# Nanobody variants against an archaeal acetate–CoA ligase

The target is an archaeal ADP-forming acetate–CoA ligase, possibly a single domain of the enzyme.

Target sequence: MLDKKDVSETLKTVREAERKILTEYESKNILSEMEIPVIETVLVNSKLEAVEVARRLKYPVVMKVSSPDITSRSEAEAIRVGLTSELEVRQAFEDIRINARSYRSEADVKGVVVQKYVPNALEVVIRITQDESFGPTVVFSIGGVWTDFLQDISYRLAPVSKSDAGEMIKEIEGYPVLLGSGEGNPVDVSALEDIIHKISQIPEEYEDILEVSLDPVFALEEGKGATVVDARIELK

Starting nanobody (VHH) sequence: QLQLVESGGGLVQAGGSLRLSCTASGSTESMGWFRQGPGKEREFVAVIYTAFDATYYVDSVKGRFTISRDNAKNTLYLQMNSLKSEDTAVYYCAALENAYVGLEYWGKGTRVTVSS

In silico complex, binder last:
Amino acid sequence: MLDKKDVSETLKTVREAERKILTEYESKNILSEMEIPVIETVLVNSKLEAVEVARRLKYPVVMKVSSPDITSRSEAEAIRVGLTSELEVRQAFEDIRINARSYRSEADVKGVVVQKYVPNALEVVIRITQDESFGPTVVFSIGGVWTDFLQDISYRLAPVSKSDAGEMIKEIEGYPVLLGSGEGNPVDVSALEDIIHKISQIPEEYEDILEVSLDPVFALEEGKGATVVDARIELK
Amino acid sequence: QLQLVESGGGLVQAGGSLRLSCTASGSTESMGWFRQGPGKEREFVAVIYTAFDATYYVDSVKGRFTISRDNAKNTLYLQMNSLKSEDTAVYYCAALENAYVGLEYWGKGTRVTVSS
Repeated sequence: MLDKKDVSETLKTVREAERKILTEYESKNILSEMEIPVIETVLVNSKLEAVEVARRLKYPVVMKVSSPDITSRSEAEAIRVGLTSELEVRQAFEDIRINARSYRSEADVKGVVVQKYVPNALEVVIRITQDESFGPTVVFSIGGVWTDFLQDISYRLAPVSKSDAGEMIKEIEGYPVLLGSGEGNPVDVSALEDIIHKISQIPEEYEDILEVSLDPVFALEEGKGATVVDARIELK
Repeated sequence: QLQLVESGGGLVQAGGSLRLSCTASGSTESMGWFRQGPGKEREFVAVIYTAFDATYYVDSVKGRFTISRDNAKNTLYLQMNSLKSEDTAVYYCAALENAYVGLEYWGKGTRVTVSS
């Protein structure tokens, strides 16, 4: 758990390292300090640590390289999903580090992150981006990887009130997906509104932050909340 | 590795209909259809979310094409009606892996030729 000064200290550390991209782990720590719900993510530096964390988080787990120099973990083969045993975790730790080095030999590998695997969740994407004319803008969409193809997105100028967050969610053509198909429970739209509202305050509070990407956010059943599964923060 | 197998392509006269099928070898988050016409880049046609009834279509096929799925068979369909010569293309099934990896998987394609 981080306190308020850890956000500023994290940003300072990244700047002193002459970096503009935060790692996922660094990004999630910042978001957690802002009371944005993030999936528990633990940075480990040994096979023993990885196994201990995986057992505590409960199988299955996901393991991913932590490096500011690796922009696509999939291309680097530096992610392993659905791990169910100590043997798989030990192997994944080794494979991830080897593959990261093979992909980019000079990459600054900070370690490996371990997190719980959540199957078949509905995903949404929430971003803060910079519009050249209007400045900081909140973007909302469904279907992360499909976003570029579907172009079913909504925008609001930051900051966004809870009421405006609700309206921007309803504006997408895919909104009925969030309500369930009549046989399922709707997702927790209120939790999504809260995340949008909170993330939209970032540009005012932290001028040095250029972009924030929450991709994906898992929307759970109504009343069960939402959680940021992966995040990227970029500085000016 | 997820496998996707398309079928149902063929030669059809303008104004006719075809139904494409795509069977996936395992679980998917969402599935869709893309196509590549002669001398053109691959373009989006339609998508359906596996857990939900929401569908999206490119404007040029709205009202003529219907995407659907059978979850029990792990099979995606594209019903193509009122076909035009511009619909001539190789049609590819695509599926998104889980949200963590973000990898797309593609079938080999099935050819649709619309003659006048």

The target site includes a hydrophobic patch around W146, F149 and L150, a stretch from V177 to S181, and a largely nonpolar surface formed by V62, V81, Y117, F218 and V229. Target N120 and E123 add polar side chains. Numbering is sequential along each chain and follows no antibody scheme.

All structures and binding effects here come from computation, not experiment. Each candidate carries nanobody mutations made on the template, the best design so far, and is compared with it.

## Contacts around target V177, S181 and E123

The first candidate, D53T/A54L in CDR2, leaves predicted affinity about the same. Threonine grazes target S181 as aspartate does, and leucine takes over alanine's contact with target V177. The pose shifts, with no net benefit.

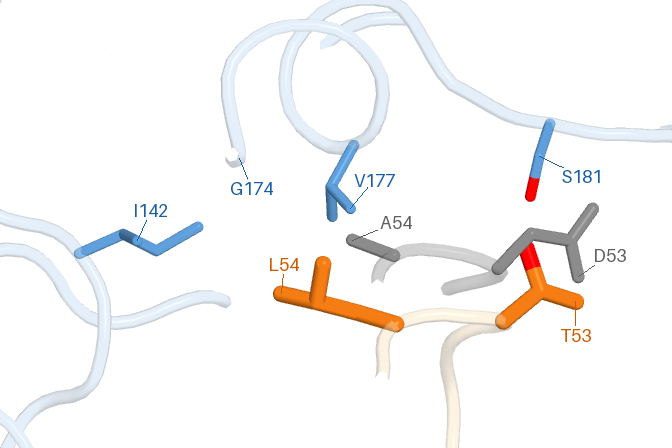
D53T/A54L is shown near target V177 and S181, with old side chains gray, new ones orange and target residues blue. Here and below, any dashes link polar atoms that lie close in one sampled model; a bond that most other predictions lack is treated as absent in the text.

E29D/N98Q, in CDR1 and CDR3, lowers predicted affinity. The shorter acid no longer sits close to the like charge of target E123, and glutamine rests against target Y117. However, binder A99 loses target F218 and binder Y100 loses target V81, which may outweigh those changes.

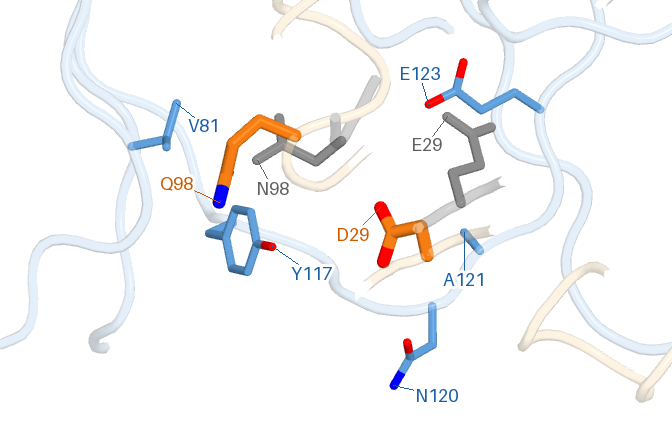
E29D/N98Q is shown with target V81, Y117, N120 and E123.

With D53S alone, predicted affinity is essentially unchanged. Serine brushes target E183 and G184 as well as S181, but neither side chain makes a firm contact, suggesting a peripheral position.

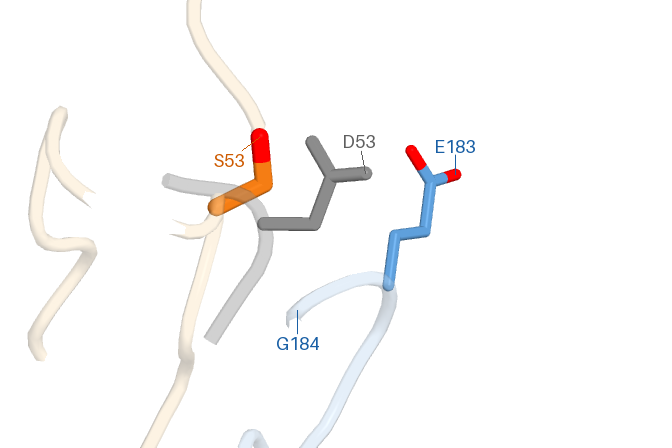
D53S appears beside target E183 and G184, with the old binder overlaid on the new pose.

The predicted effect of E29S is neutral. Serine removes the negative charge near target E123 and makes no lasting contact of its own, so that repulsion seems to cost little.

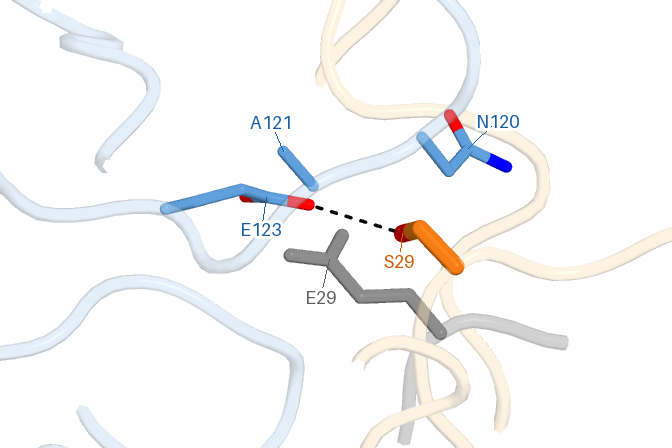
E29S is shown near target N120, A121 and E123.

## Contacts around target W146 and Y117

S30M, in CDR1, makes little difference to predicted affinity. Serine's hydrogen bond to target W146 gives way to nonpolar packing, and binder E29 gains a hydrogen bond to target Y117. Tryptophan offers both an NH and a broad ring, so either partner may suit it.

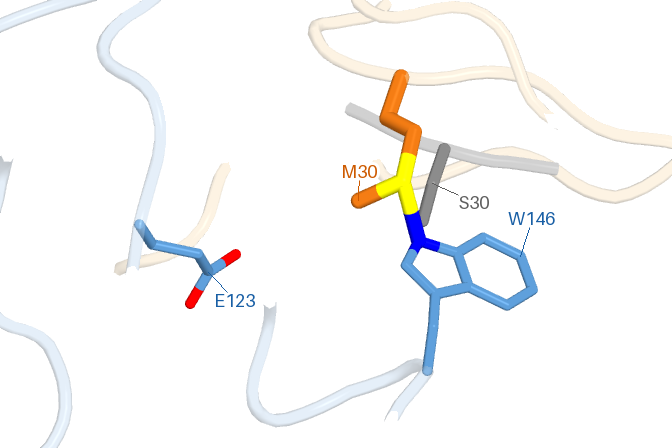
S30M is shown with target E123 and W146.

Predicted affinity falls with Y100F in CDR3. The ring still lies against target V62, V81, Y117, F218 and V229, but without the hydroxyl it cannot hydrogen-bond to the backbone of target V118. Binder A99 also loses target F218, so the hydroxyl may help seat the loop.

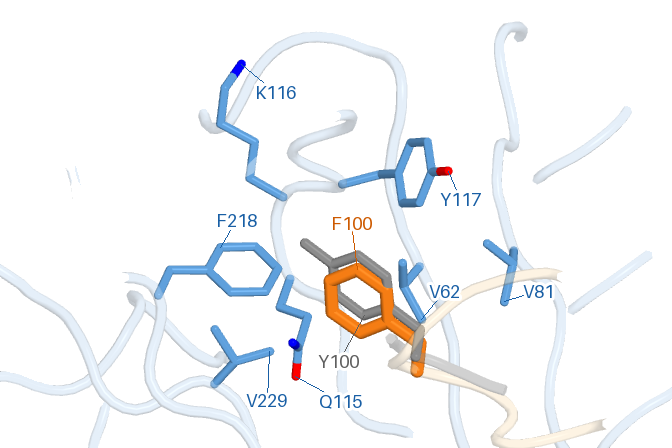
Y100F sits among target V62, V81, Y117, F218 and V229.

V47F/L103S, just before CDR2 and within CDR3, holds predicted affinity steady. Phenylalanine keeps valine's contact with target W146 and also reaches target L150, while serine gives up leucine's contact with target S74. A gain and a loss may cancel, or both may be minor.

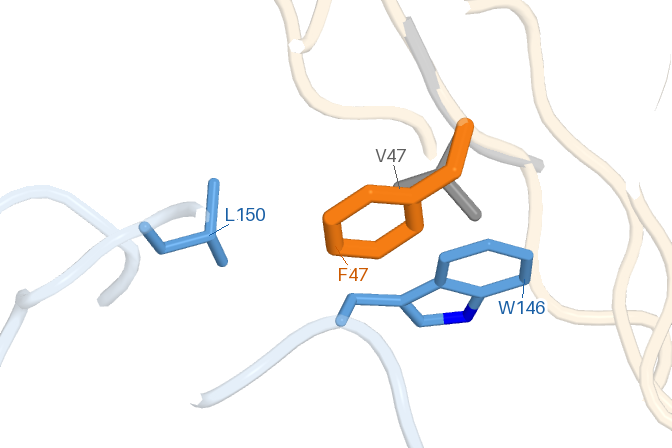
V47F appears with target W146 and L150, with the old binder overlaid on the new pose.

E29K has a negative predicted effect. Lysine could in principle pair with target E123, yet it forms no salt bridge and only skims target Y117 and N120. Binder Y56 also loses target E173, but the contacts do not clearly explain the drop.

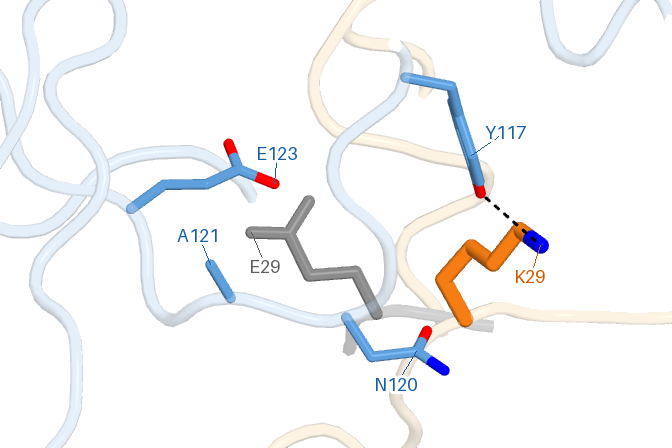
E29K is shown near target Y117, N120 and E123.

## CDR2 and the surface around target L122

For Y49R/L103I, predicted affinity stays level. Tyrosine's packing against target I142, G143 and V177 is exchanged for a salt bridge to target E123 and a hydrogen bond to the G143 backbone. Isoleucine meets target S74 more loosely than leucine. The polar gains may merely repay the lost packing.

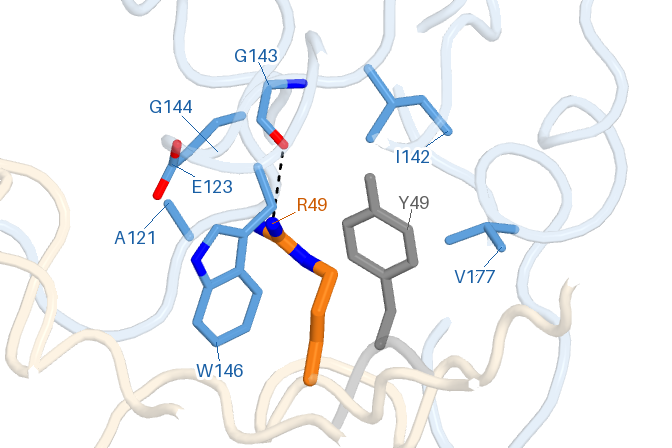
Y49R is shown with target E123, I142, G143 and V177.

Predicted affinity rises with F52N. Phenylalanine lies against target L122 and G180, whereas asparagine hydrogen-bonds to the backbone of target V177, and binder A54 now reaches target G180. A small amide appears to suit this stretch of backbone better than a bulky ring. This candidate becomes the template.

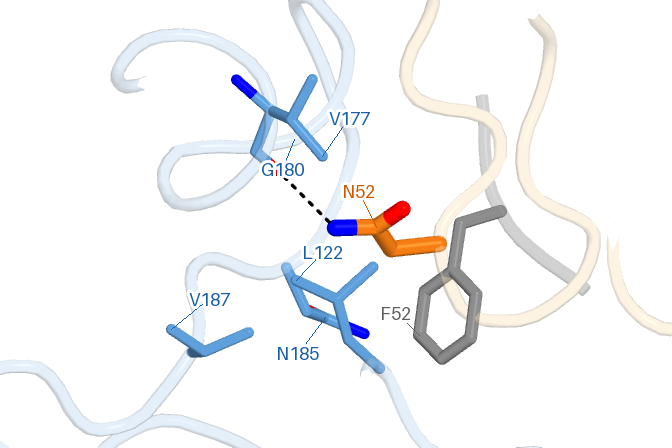
F52N appears near target L122, V177 and G180, with the old binder overlaid on the new pose.

Adding T50Y does not appreciably move predicted affinity. Like threonine, tyrosine only grazes target N120, so the ring finds little to engage. Binder Y56 loses its contact with target V177 at no evident cost.

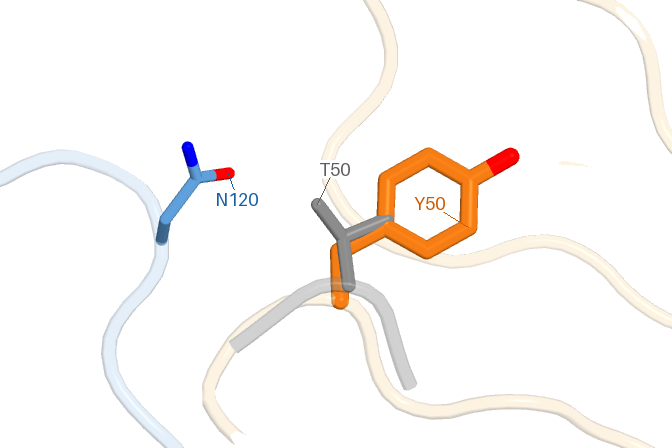
T50Y is shown beside target N120.

Predicted affinity decreases with T50N/A54T. Asparagine turns a light contact with target N120 into a hydrogen bond, but threonine at 54 loses target G180 while keeping V177, and binder Y56 parts from target V177. Burying new polar groups may be costly, though neither mutation is tested alone.

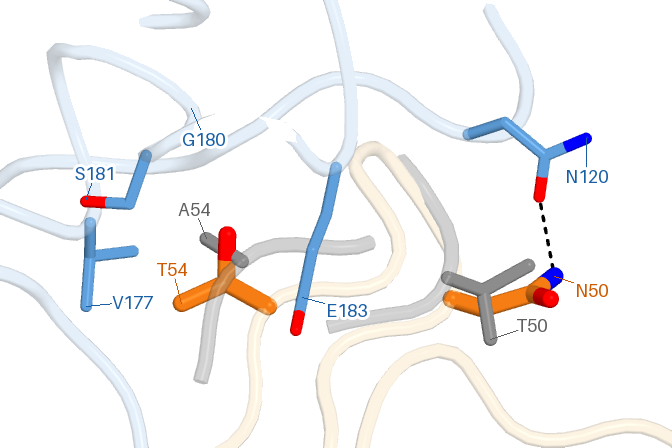
T50N/A54T is shown with target N120, V177 and G180.

Y49F/T50F gives higher predicted affinity and is carried forward in the template. Binder F49 keeps target L122, W146 and V177 and trades I142 for G143, while binder F50 remains at the fringe of target N120. Binder Y56 gains a hydrogen bond to target D152, and binder L96 meets target V145. A ring without a hydroxyl may fit the nonpolar surroundings of position 49 better, but the credit belongs to the pair.

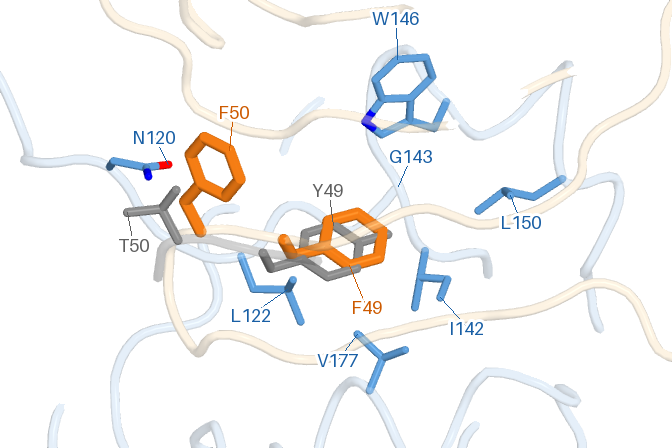
Y49F/T50F is shown among target N120, L122, G143, W146 and V177.

## The loops facing target N120, W146 and F218

On this template, E29N lowers predicted affinity. Glutamate's packing against target N120 becomes a hydrogen bond to that residue's backbone, and the like charge near target E123 disappears. Despite some gains in CDR2, binder A94, A99 and L103 lose target W146, F218 and S74 respectively, so a looser CDR3 may be responsible.

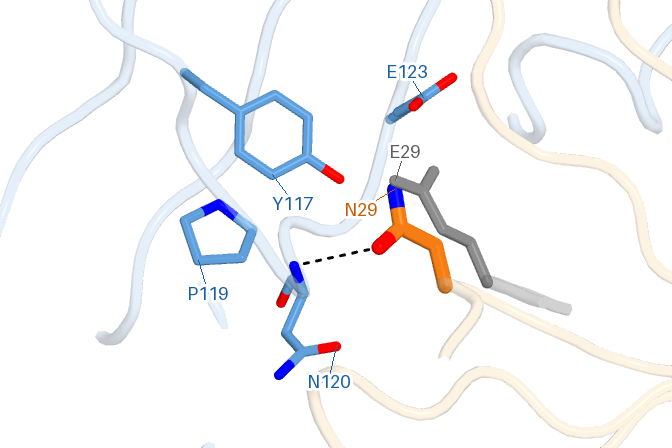
E29N is shown near target Y117, N120 and E123.

With E29N/L96G, predicted affinity increases, and the candidate becomes the template. Asparagine only brushes target N120, and glycine gives up most of leucine's contact with target V145 and W146. Meanwhile, binder W106 reaches target W146 and binder Y56 reaches target I142. Since E29N alone is unfavorable, L96G accounts for the reversal, at least alongside N29. Removing the side chain may let CDR3 settle differently around the target tryptophan.

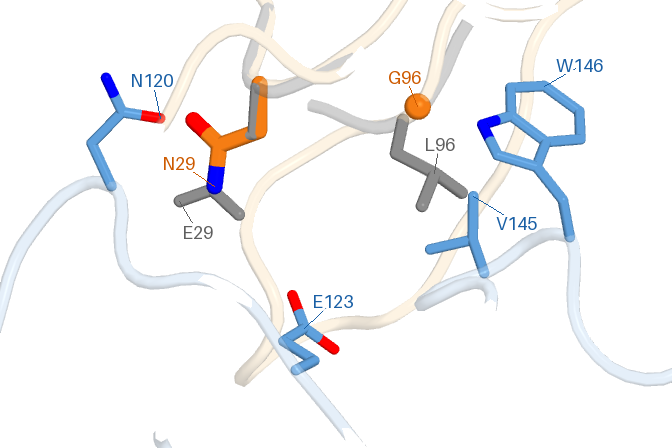
E29N/L96G is shown with target N120, E123, V145 and W146.

Predicted affinity falls sharply with A51R/Y100N. Arginine abandons alanine's snug contact with target N120, A121 and L122 for hydrogen bonds to the backbone of target V177 and N185. Asparagine keeps target F218 and V229 but loses V62, V81, Y117 and the hydrogen bond to V118, and the pose shifts. Losing the ring is a plausible cause, although the bulky arginine may contribute.

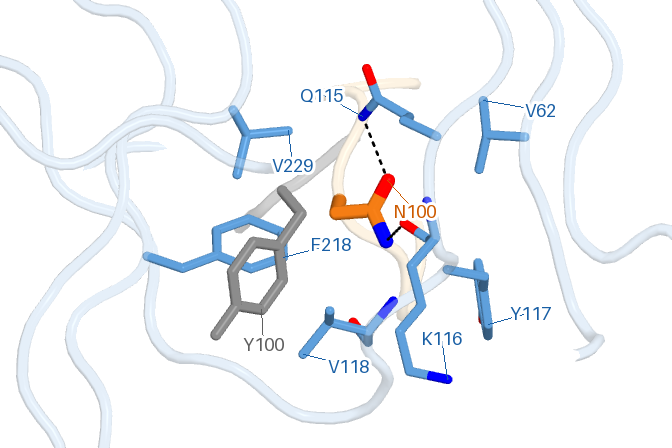
Y100N appears among target V62, Y117, V118, F218 and V229, with the old binder overlaid on the new pose.

A54G/A99P has no clear predicted effect. Glycine loosens the contact with target V177, while proline meets target E123 and F218 as alanine does. Binder Y100 loses target F218 and its hydrogen bond to target V118, perhaps offset by binder S30, F44 and F49 closing on target W146.

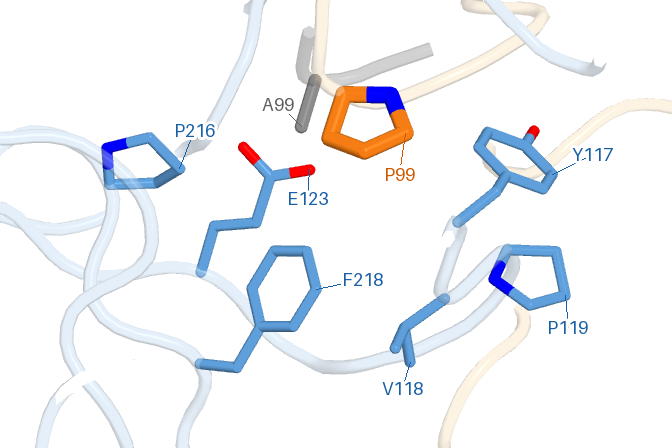
A99P is shown with target V118, E123, P216 and F218.

## The interface as a whole

The best design is the E29N/L96G candidate, which carries E29N/Y49F/T50F/F52N/L96G relative to the start. Its predicted affinity is far higher than the starting nanobody's, and its interface is modelled with confidence.

Final sequence: QLQLVESGGGLVQAGGSLRLSCTASGSTNSMGWFRQGPGKEREFVAVIFFANDATYYVDSVKGRFTISRDNAKNTLYLQMNSLKSEDTAVYYCAAGENAYVGLEYWGKGTRVTVSS

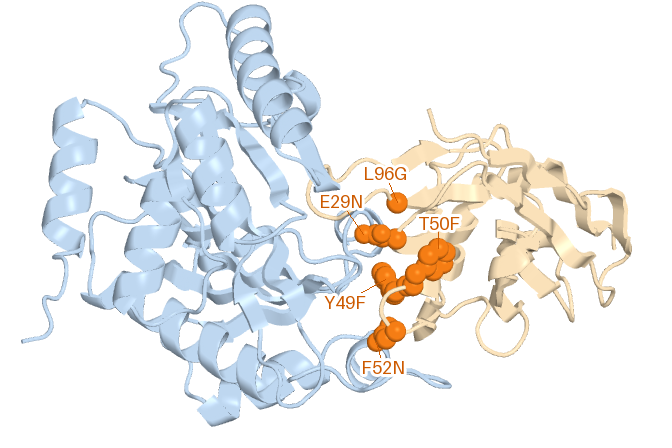
The final complex is shown with the target pale blue, the binder pale orange and side chains that differ from the start as orange spheres.

The predictions favor tyrosine at binder position 100, with its ring against the nonpolar surface around target F218 and its hydroxyl at the V118 backbone. They also favor hydrophobic cover for target W146, F149 and L150, supplied by binder F34, F44, V47 and W106, although of these only position 47 is varied. Glycine is preferred to leucine at binder 96 when paired with N29.

In and around CDR2, the predictions favor a small hydrogen-bonding side chain at 52 and phenylalanines at 49 and 50 together. The best design also retains small alanines at 51 and 54, and Y56 hydrogen-bonded to target D152.

They argue against replacing binder Y100 with phenylalanine or, alongside A51R, asparagine, and against lysine or asparagine as a lone change at 29. It is also best to avoid trading away packing simply to add a hydrogen bond or salt bridge, which does not reliably raise predicted affinity at this site.